Side-chain swaps in a nanobody designed against a VRR-NUC domain-containing protein

The target was a VRR-NUC domain-containing protein from Eubacteriales: MTAPATSHKESYYQAKILQWLKRTYPAAFIWKAAAGPYSQGGIPDICAIIDGHFYGFEVKRPEGGRLSKLQELTIQKINAAGGTAAVVSYPADCQRIIEGAIQ

The starting nanobody, numbered sequentially along its chain, was: QVQLVQSGGGLVQAGGSLRLSCAASVRLSDLSSMGWYRQAPGKQRELVADISLRGRTNYADSGKGRFTISRDNAKNTVYLQMNRLKPEDTAVYYCHARSLLRPDEDAWGQGTQVTVSS

Computed backbone of the complex, before any changes:
Amino acid sequence: MTAPATSHKESYYQAKILQWLKRTYPAAFIWKAAAGPYSQGGIPDICAIIDGHFYGFEVKRPEGGRLSKLQELTIQKINAAGGTAAVVSYPADCQRIIEGAIQ
Amino acid sequence: QVQLVQSGGGLVQAGGSLRLSCAASVRLSDLSSMGWYRQAPGKQRELVADISLRGRTNYADSGKGRFTISRDNAKNTVYLQMNRLKPEDTAVYYCHARSLLRPDEDAWGQGTQVTVSS
Repeated sequence: MTAPATSHKESYYQAKILQWLKRTYPAAFIWKAAAGPYSQGGIPDICAIIDGHFYGFEVKRPEGGRLSKLQELTIQKINAAGGTAAVVSYPADCQRIIEGAIQ
Repeated sequence: QVQLVQSGGGLVQAGGSLRLSCAASVRLSDLSSMGWYRQAPGKQRELVADISLRGRTNYADSGKGRFTISRDNAKNTVYLQMNRLKPEDTAVYYCHARSLLRPDEDAWGQGTQVTVSS
């Protein structure tokens, strides 16, 4: 059973990004956010610390889903606090975001 | 949707200076980049300068050494200081931004005319 080339479940795109991050930044501290009754809501799907900088990647399918209001507010809060959170679909999006955040 | 409102521009004699401003409807921390493009009559729109999320600047050769891009995060505003202007700088200047939250929605300002007389 094959999915169309441009249409997969969100979890597929998350897995590809996670694999790419681990391969490309082996010294990074990388984790998937989990929701719980006492945890911060709206945390991006994949979080990473790379060279001391926090990244939060909210993964969406390429054809796009809208951010929930909670996700949007959380991304904005991360960015206002000095981290970098962004909506991504592919490893190349993450690469562009990480490279743009390096001075 | 990010909205960009430009100000500044106008007519200046060669050798003069102008400062362009671009105010965003969102915090600059939610933008991956902001910058300036220009388009002279009969020519393609070309990059002039951009500034990344963490302040890295990039300049086209045509304005390098004469133009300075900067930002004021408290005012959600990016500036282009243009010094030693030449007649060939005459163009419509457009502010541009990319969103970290809506990456498929580039934003453009309304455009402002810069005219440099010899």

All structures and outcomes described here were predicted by a model, and none was measured experimentally.

The mutant D30H+R54M+L101H scored far below the starting design, which was kept. In the nanobody, Asp30 of CDR1 had hydrogen-bonded to target Asn79, Arg54 of CDR2 had hydrogen-bonded to target His53, and Leu101 of CDR3 had packed against target Leu67, Glu72, Ile75 and Gln76. Methionine cannot donate arginine's hydrogen bonds, and histidine is more polar than leucine. The mutant had no reliable binding pose, however, so these liabilities could not be separated.

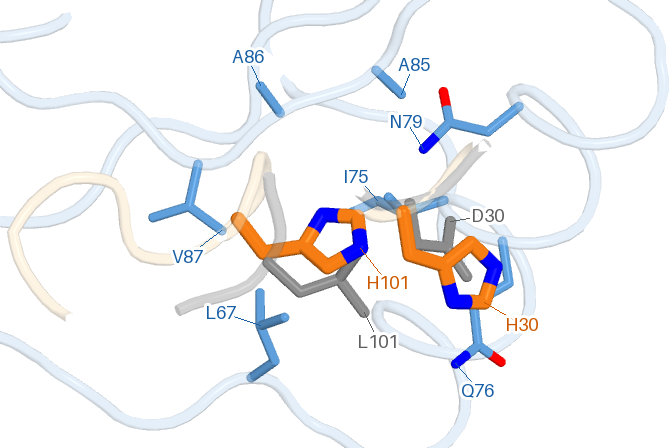
L101H and D30H overlaid on the earlier pose near target Leu67, Ile75, Gln76 and Asn79, with old side chains gray, new ones orange and target residues blue. Only one of the repeated predictions is pictured each time, with dashes for its possible hydrogen bonds; the discussion ignores those that don't recur across predictions.

S29T+R54N+N58K was predicted to bind worse than the starting design and was dropped. Binder Ser29 had rested on target Asn79, while binder Asn58 had no lasting contact. The much shorter asparagine at 54 may have been unable to reach target His53, Ala101 and Gln103 as arginine had, though the model gave no dependable pose to confirm this.

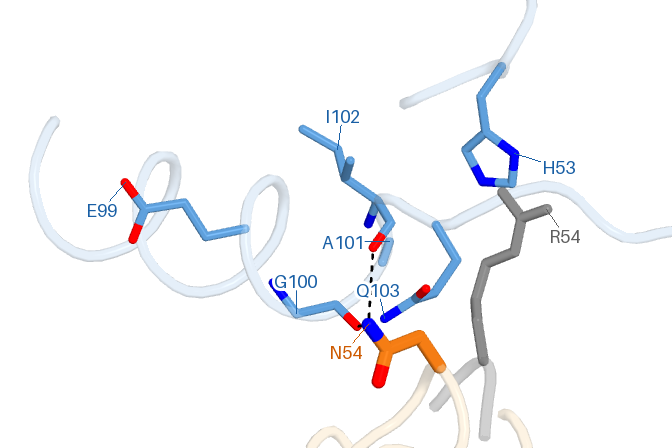
R54N beside target His53, Ala101 and Gln103.

S29H+S33E+S52T outperformed the starting design in silico and became the best design so far. In CDR1, His29 covered both Asn79 and Ala80 on a target helix, where serine had reached only Asn79. In CDR2, Thr52 packed on target Gly100, whose backbone serine had hydrogen-bonded to. Binder Glu33 found no steady partner. The broader surface of the histidine ring plausibly helped, but no swap was tested alone.

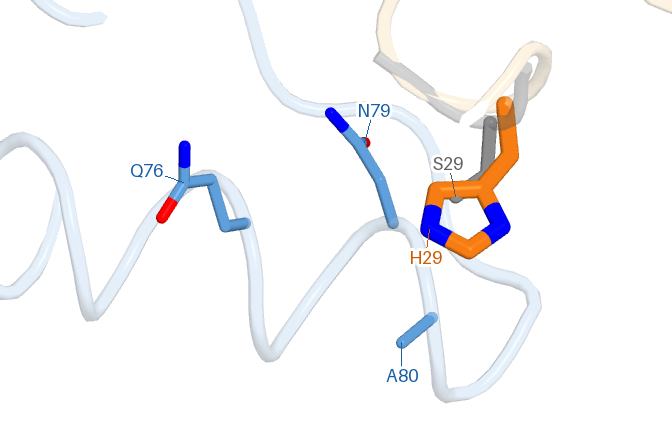
S29H beside target Gln76, Asn79 and Ala80.

L53P scored level with the best design so far and was not adopted. Leu53 in CDR2 had packed against Thr84 on a target strand, whereas proline only grazed target Gly100. The leucine contact therefore seemed to contribute little.

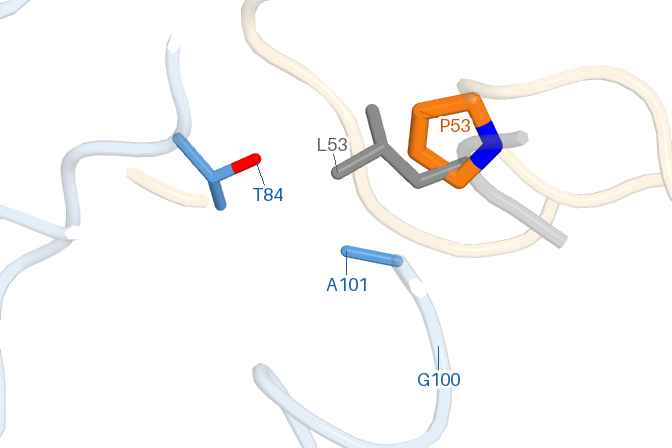
L53P with target Thr84, Gly100 and Ala101.

With L100E+L101M+P103A, the nanobody was predicted to bind far worse, and the swaps were discarded. In CDR3, Leu100 had packed on target Ala86 and formed a main-chain hydrogen bond with target Val87. Its neighbour Leu101 had lain against the target's Glu72, Ile75 and Gln76, and binder Pro103 against Val87. No convincing pose remained. Placing a charge beside a nonpolar strand surface and removing proline's restraint on the loop could each have been costly.

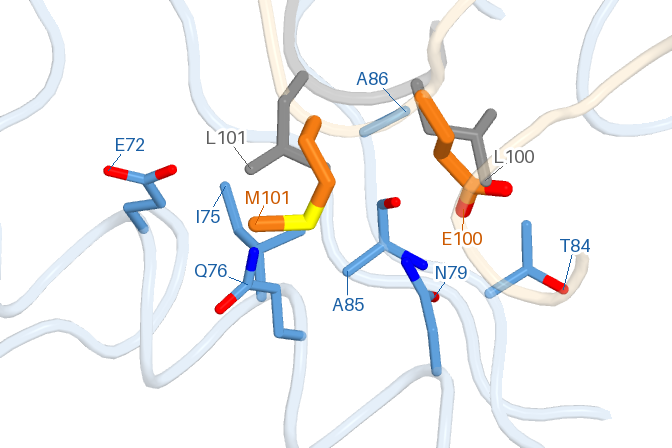
L101M and L100E overlaid on the earlier pose near target Ile75, Gln76 and Ala86.

E33D+R56Y+R98F underperformed the best design so far by a wide margin in silico and was set aside. Arg56 in CDR2 had hydrogen-bonded to the backbone of target Glu99 and Ile102, and binder Glu33 had no regular contact. Arg98 in CDR3 had sat near target Arg96, so phenylalanine might have been expected to relieve repulsion. Any such benefit was hidden in a mutant that could not be placed with confidence.

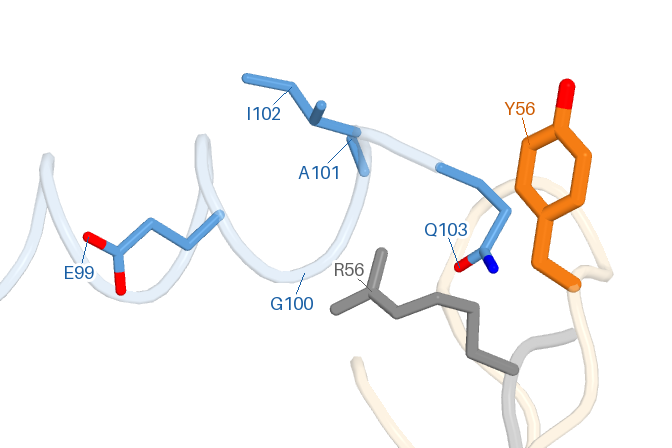
R56Y beside target Glu99, Gly100 and Ile102.

The mutant D30S+L100I+D104N scored far below the best design so far and was not kept. Binder Asp30 had hydrogen-bonded to target Asn79, while Asp104 in CDR3 had no stable partner. Isoleucine at 100 preserved leucine's hydrophobicity but branches closer to the main chain, which may have hindered pairing with target Val87. This remained conjecture, since the pose was uncertain.

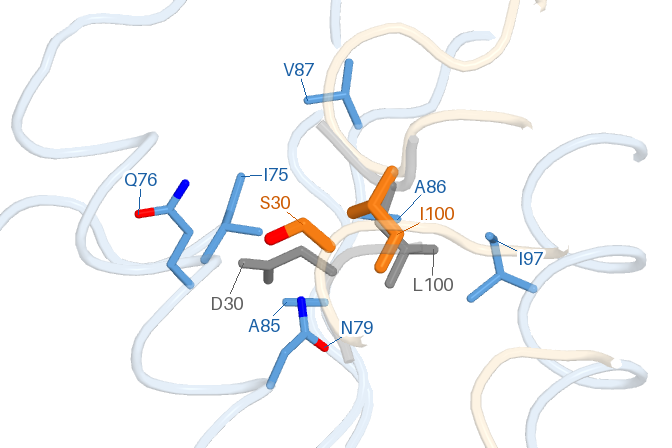
L100I and D30S near target Asn79, Ala86 and Val87.

D30L+R54K+L100K was predicted to bind far worse and was also dropped. Leucine at binder position 30 could not make aspartate's hydrogen bond to target Asn79. Lysine at 54 kept the charge but lacked the flat guanidinium group of the arginine that had met target His53, and lysine at 100 introduced a charge where leucine had touched target Ala86. No trustworthy pose emerged to show which mattered most.

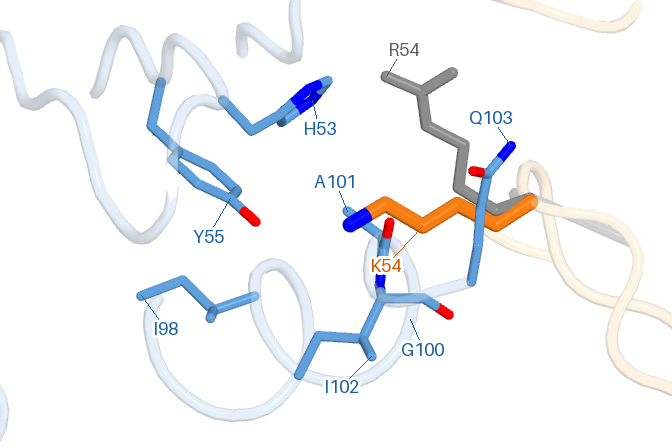
R54K overlaid on the earlier pose near target His53, Ala101 and Gln103.

T52A+R56Q+L101Y scored far below the best design so far, which stood. The swaps trimmed the threonine that had packed on target Gly100, shortened the arginine that had bonded to the backbone of target Glu99 and Ile102, and set a large ring in place of binder Leu101. Tyrosine may have fitted poorly against target Ile75 and Gln76, but the model did not settle on a pose.

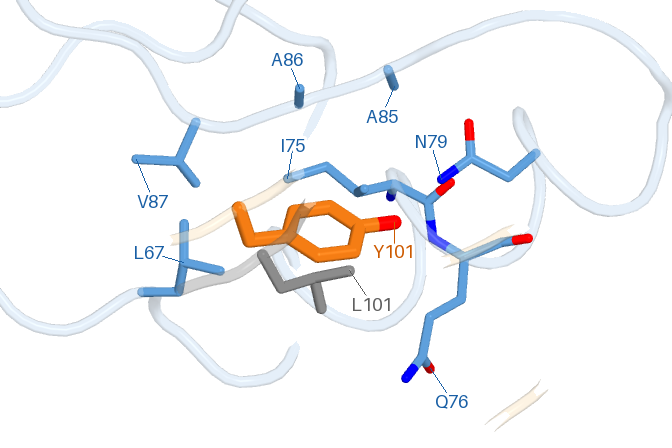
L101Y overlaid on the earlier pose near target Leu67, Ile75 and Gln76.

R102Y outperformed the best design so far in silico and replaced it. Arg102 in CDR3 had formed a salt bridge with target Glu72 in the starting design, but by this stage hardly reached it. Tyrosine hydrogen-bonded to Glu72 and packed on Leu67 in a target loop. The gain belonged to this swap alone, probably because a ring bearing a hydroxyl suited adjacent nonpolar and acidic residues.

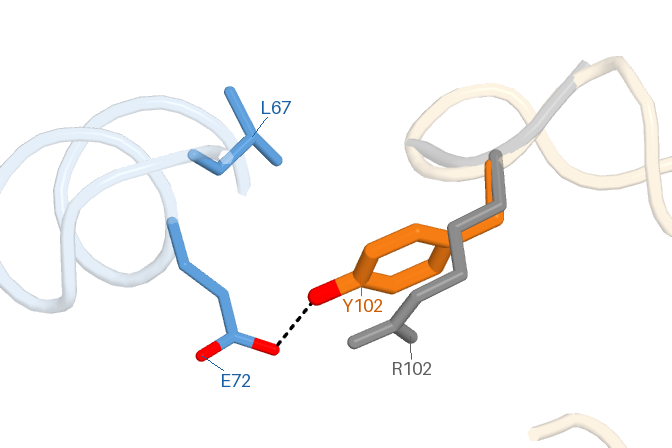
R102Y beside target Leu67 and Glu72.

H29N+R56L+L100I was predicted to bind far worse than the Tyr102 design and was rejected. It removed the ring lying on target Asn79 and Ala80, the arginine bonded to the backbone of target Glu99 and Ile102, and the leucine touching target Ala86 and Ile97. As in the earlier mutant with isoleucine at 100, no reliable pose was found, although both carried other swaps.

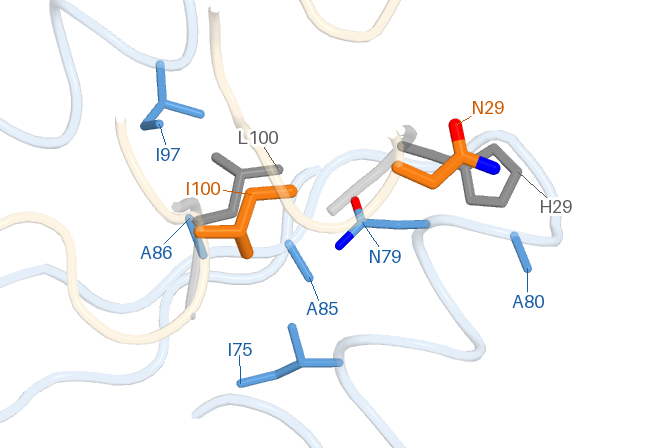
L100I and H29N near target Asn79, Ala80, Ala86 and Ile97.

For H29Y+T52R+R56M, predicted binding was essentially unchanged, and the best design so far was retained. Binder Tyr29 covered target Asn79 and Ala80 as histidine had. Binder Arg52 and Met56 kept the packing on target Gly100 and Gln103, respectively, but lost their predecessors' hydrogen bonds to the target backbone. Binder Leu53 also left target Thr84, and binder Arg54 no longer packed on Gln103. These contacts were apparently dispensable or compensated for.

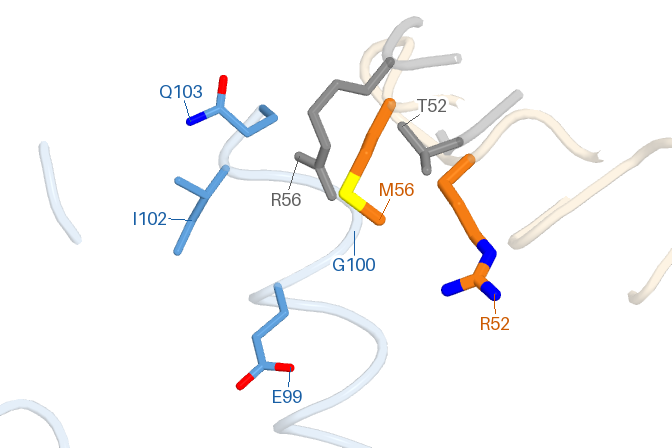
R56M and T52R near target Glu99, Gly100, Ile102 and Gln103.

H29T+D30N+Y102S underperformed in silico and was not carried forward. Binder Thr29 touched target Asn79 but missed Ala80, and binder Asn30 kept the hydrogen bond to Asn79 while losing the packing on target Gln76. Serine at 102 held neither of tyrosine's target partners, Leu67 and Glu72. Replacing rings with small side chains probably left too little surface engaged.

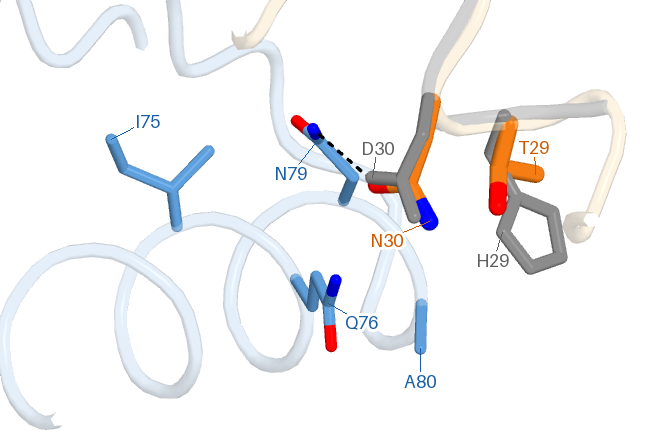
D30N and H29T beside target Gln76, Asn79 and Ala80.

H29S+T52S+Y102R, which restored the starting residues at these positions, scored below the best design so far and was discarded. Binder Ser29 lost target Ala80, binder Ser52 bonded to the backbone of target Gly100 without packing on it, and binder Arg102 made no persistent contact. Binder Arg54 also slipped off target Gln103. The decline was consistent with the earlier gains being undone.

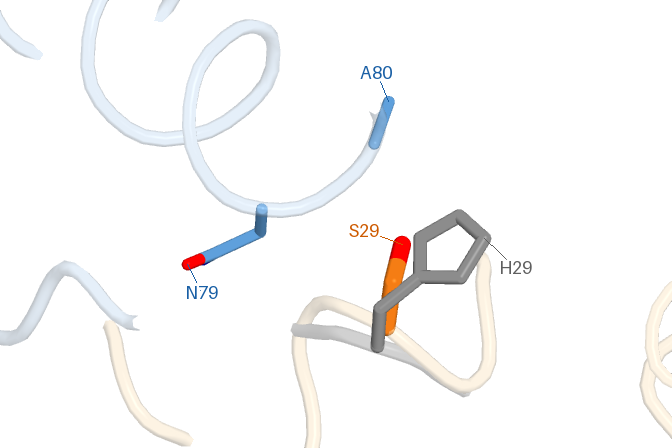
H29S beside target Asn79 and Ala80.

D30N+L100G+Y102R scored far above the best design so far and took its place. The swapped residues themselves made less contact: Asn30 only brushed target Gln76 and Asn79, Arg102 had no steady partner, and Gly100 gave up leucine's packing on target Ala86 and Ile97 while keeping the main-chain bond to Val87. The pose shifted, however. Binder Ser32 now packed on target Ile97, and the previously idle binder Glu33 packed against target Arg96 and formed a salt bridge with it. In exchange, binder Thr52 left target Gly100, and binder Arg54 lost its hydrogen bond to target His53. Removing the side chain at binder position 100 may have let the nanobody settle differently, which would fit the poor outcomes with glutamate, isoleucine and lysine there, but glycine was never tested alone.

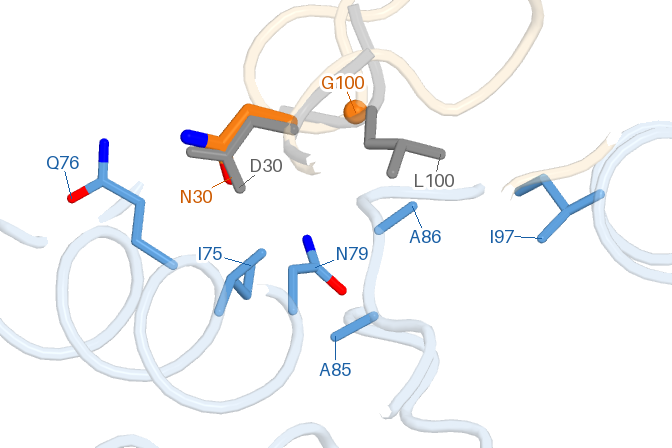
L100G and D30N near target Gln76, Asn79, Ala86 and Ile97.

R56H performed about the same in silico and was not adopted. Binder Arg56 had packed on target Glu99 and hydrogen-bonded to its backbone, whereas histidine made only glancing contact with target Ile98. The arginine thus appeared inessential in this pose.

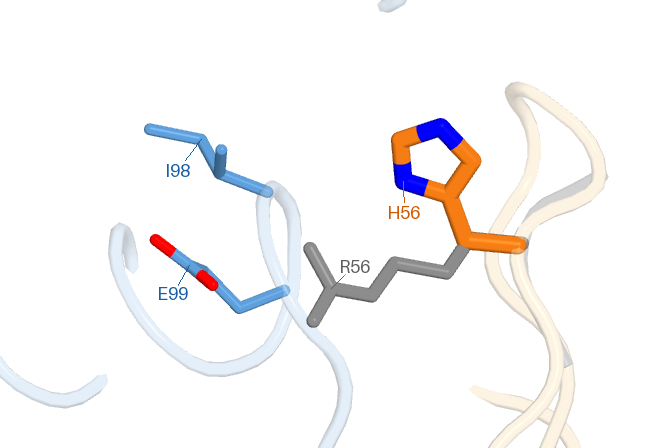
R56H beside target Ile98 and Glu99.

The best design overall carried S29H+D30N+S33E+S52T+L100G, with position 102 back to arginine. It had a confidently modelled interface and was predicted to bind far better than the starting design.

Its sequence was: QVQLVQSGGGLVQAGGSLRLSCAASVRLHNLSEMGWYRQAPGKQRELVADITLRGRTNYADSGKGRFTISRDNAKNTVYLQMNRLKPEDTAVYYCHARSGLRPDEDAWGQGTQVTVSS

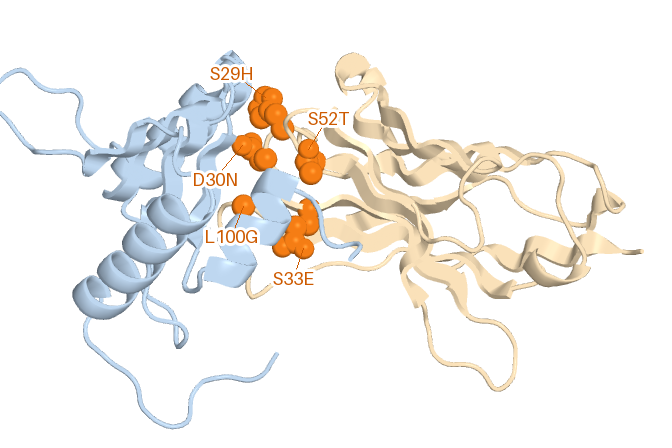
The final complex, with the target pale blue, the nanobody pale orange and side chains that differ from the start shown as orange spheres.

Taken together, the predictions favored a CDR3 that paired its main chain with target Val87, with glycine at 100, leucine at 101 against target Leu67, Glu72, Ile75 and Gln76, and proline at 103 on Val87. In CDR1 they favored a ring at 29 over target Asn79 and Ala80 and, in the shifted pose, serine at 32 on target Ile97 and glutamate at 33 opposite target Arg96. The target's C-terminal stretch, Glu99 to Ile102, offered backbone hydrogen bonds to binder Asp50, Arg56 and Asn58, and packing to framework Leu47. Binder Arg54 lay on target His53 and bonded to the backbone of target Ile50 and Asp51.

Binder positions 53 and 56 each tolerated a single swap, and tyrosine at 102 helped in the earlier pose but was absent from the best design. The predictions disfavored mutants that put charged or β-branched residues at 100, exchanged the ring at 29 for a small side chain, or replaced Arg54 or Leu101, although each of these changes was tested only alongside others.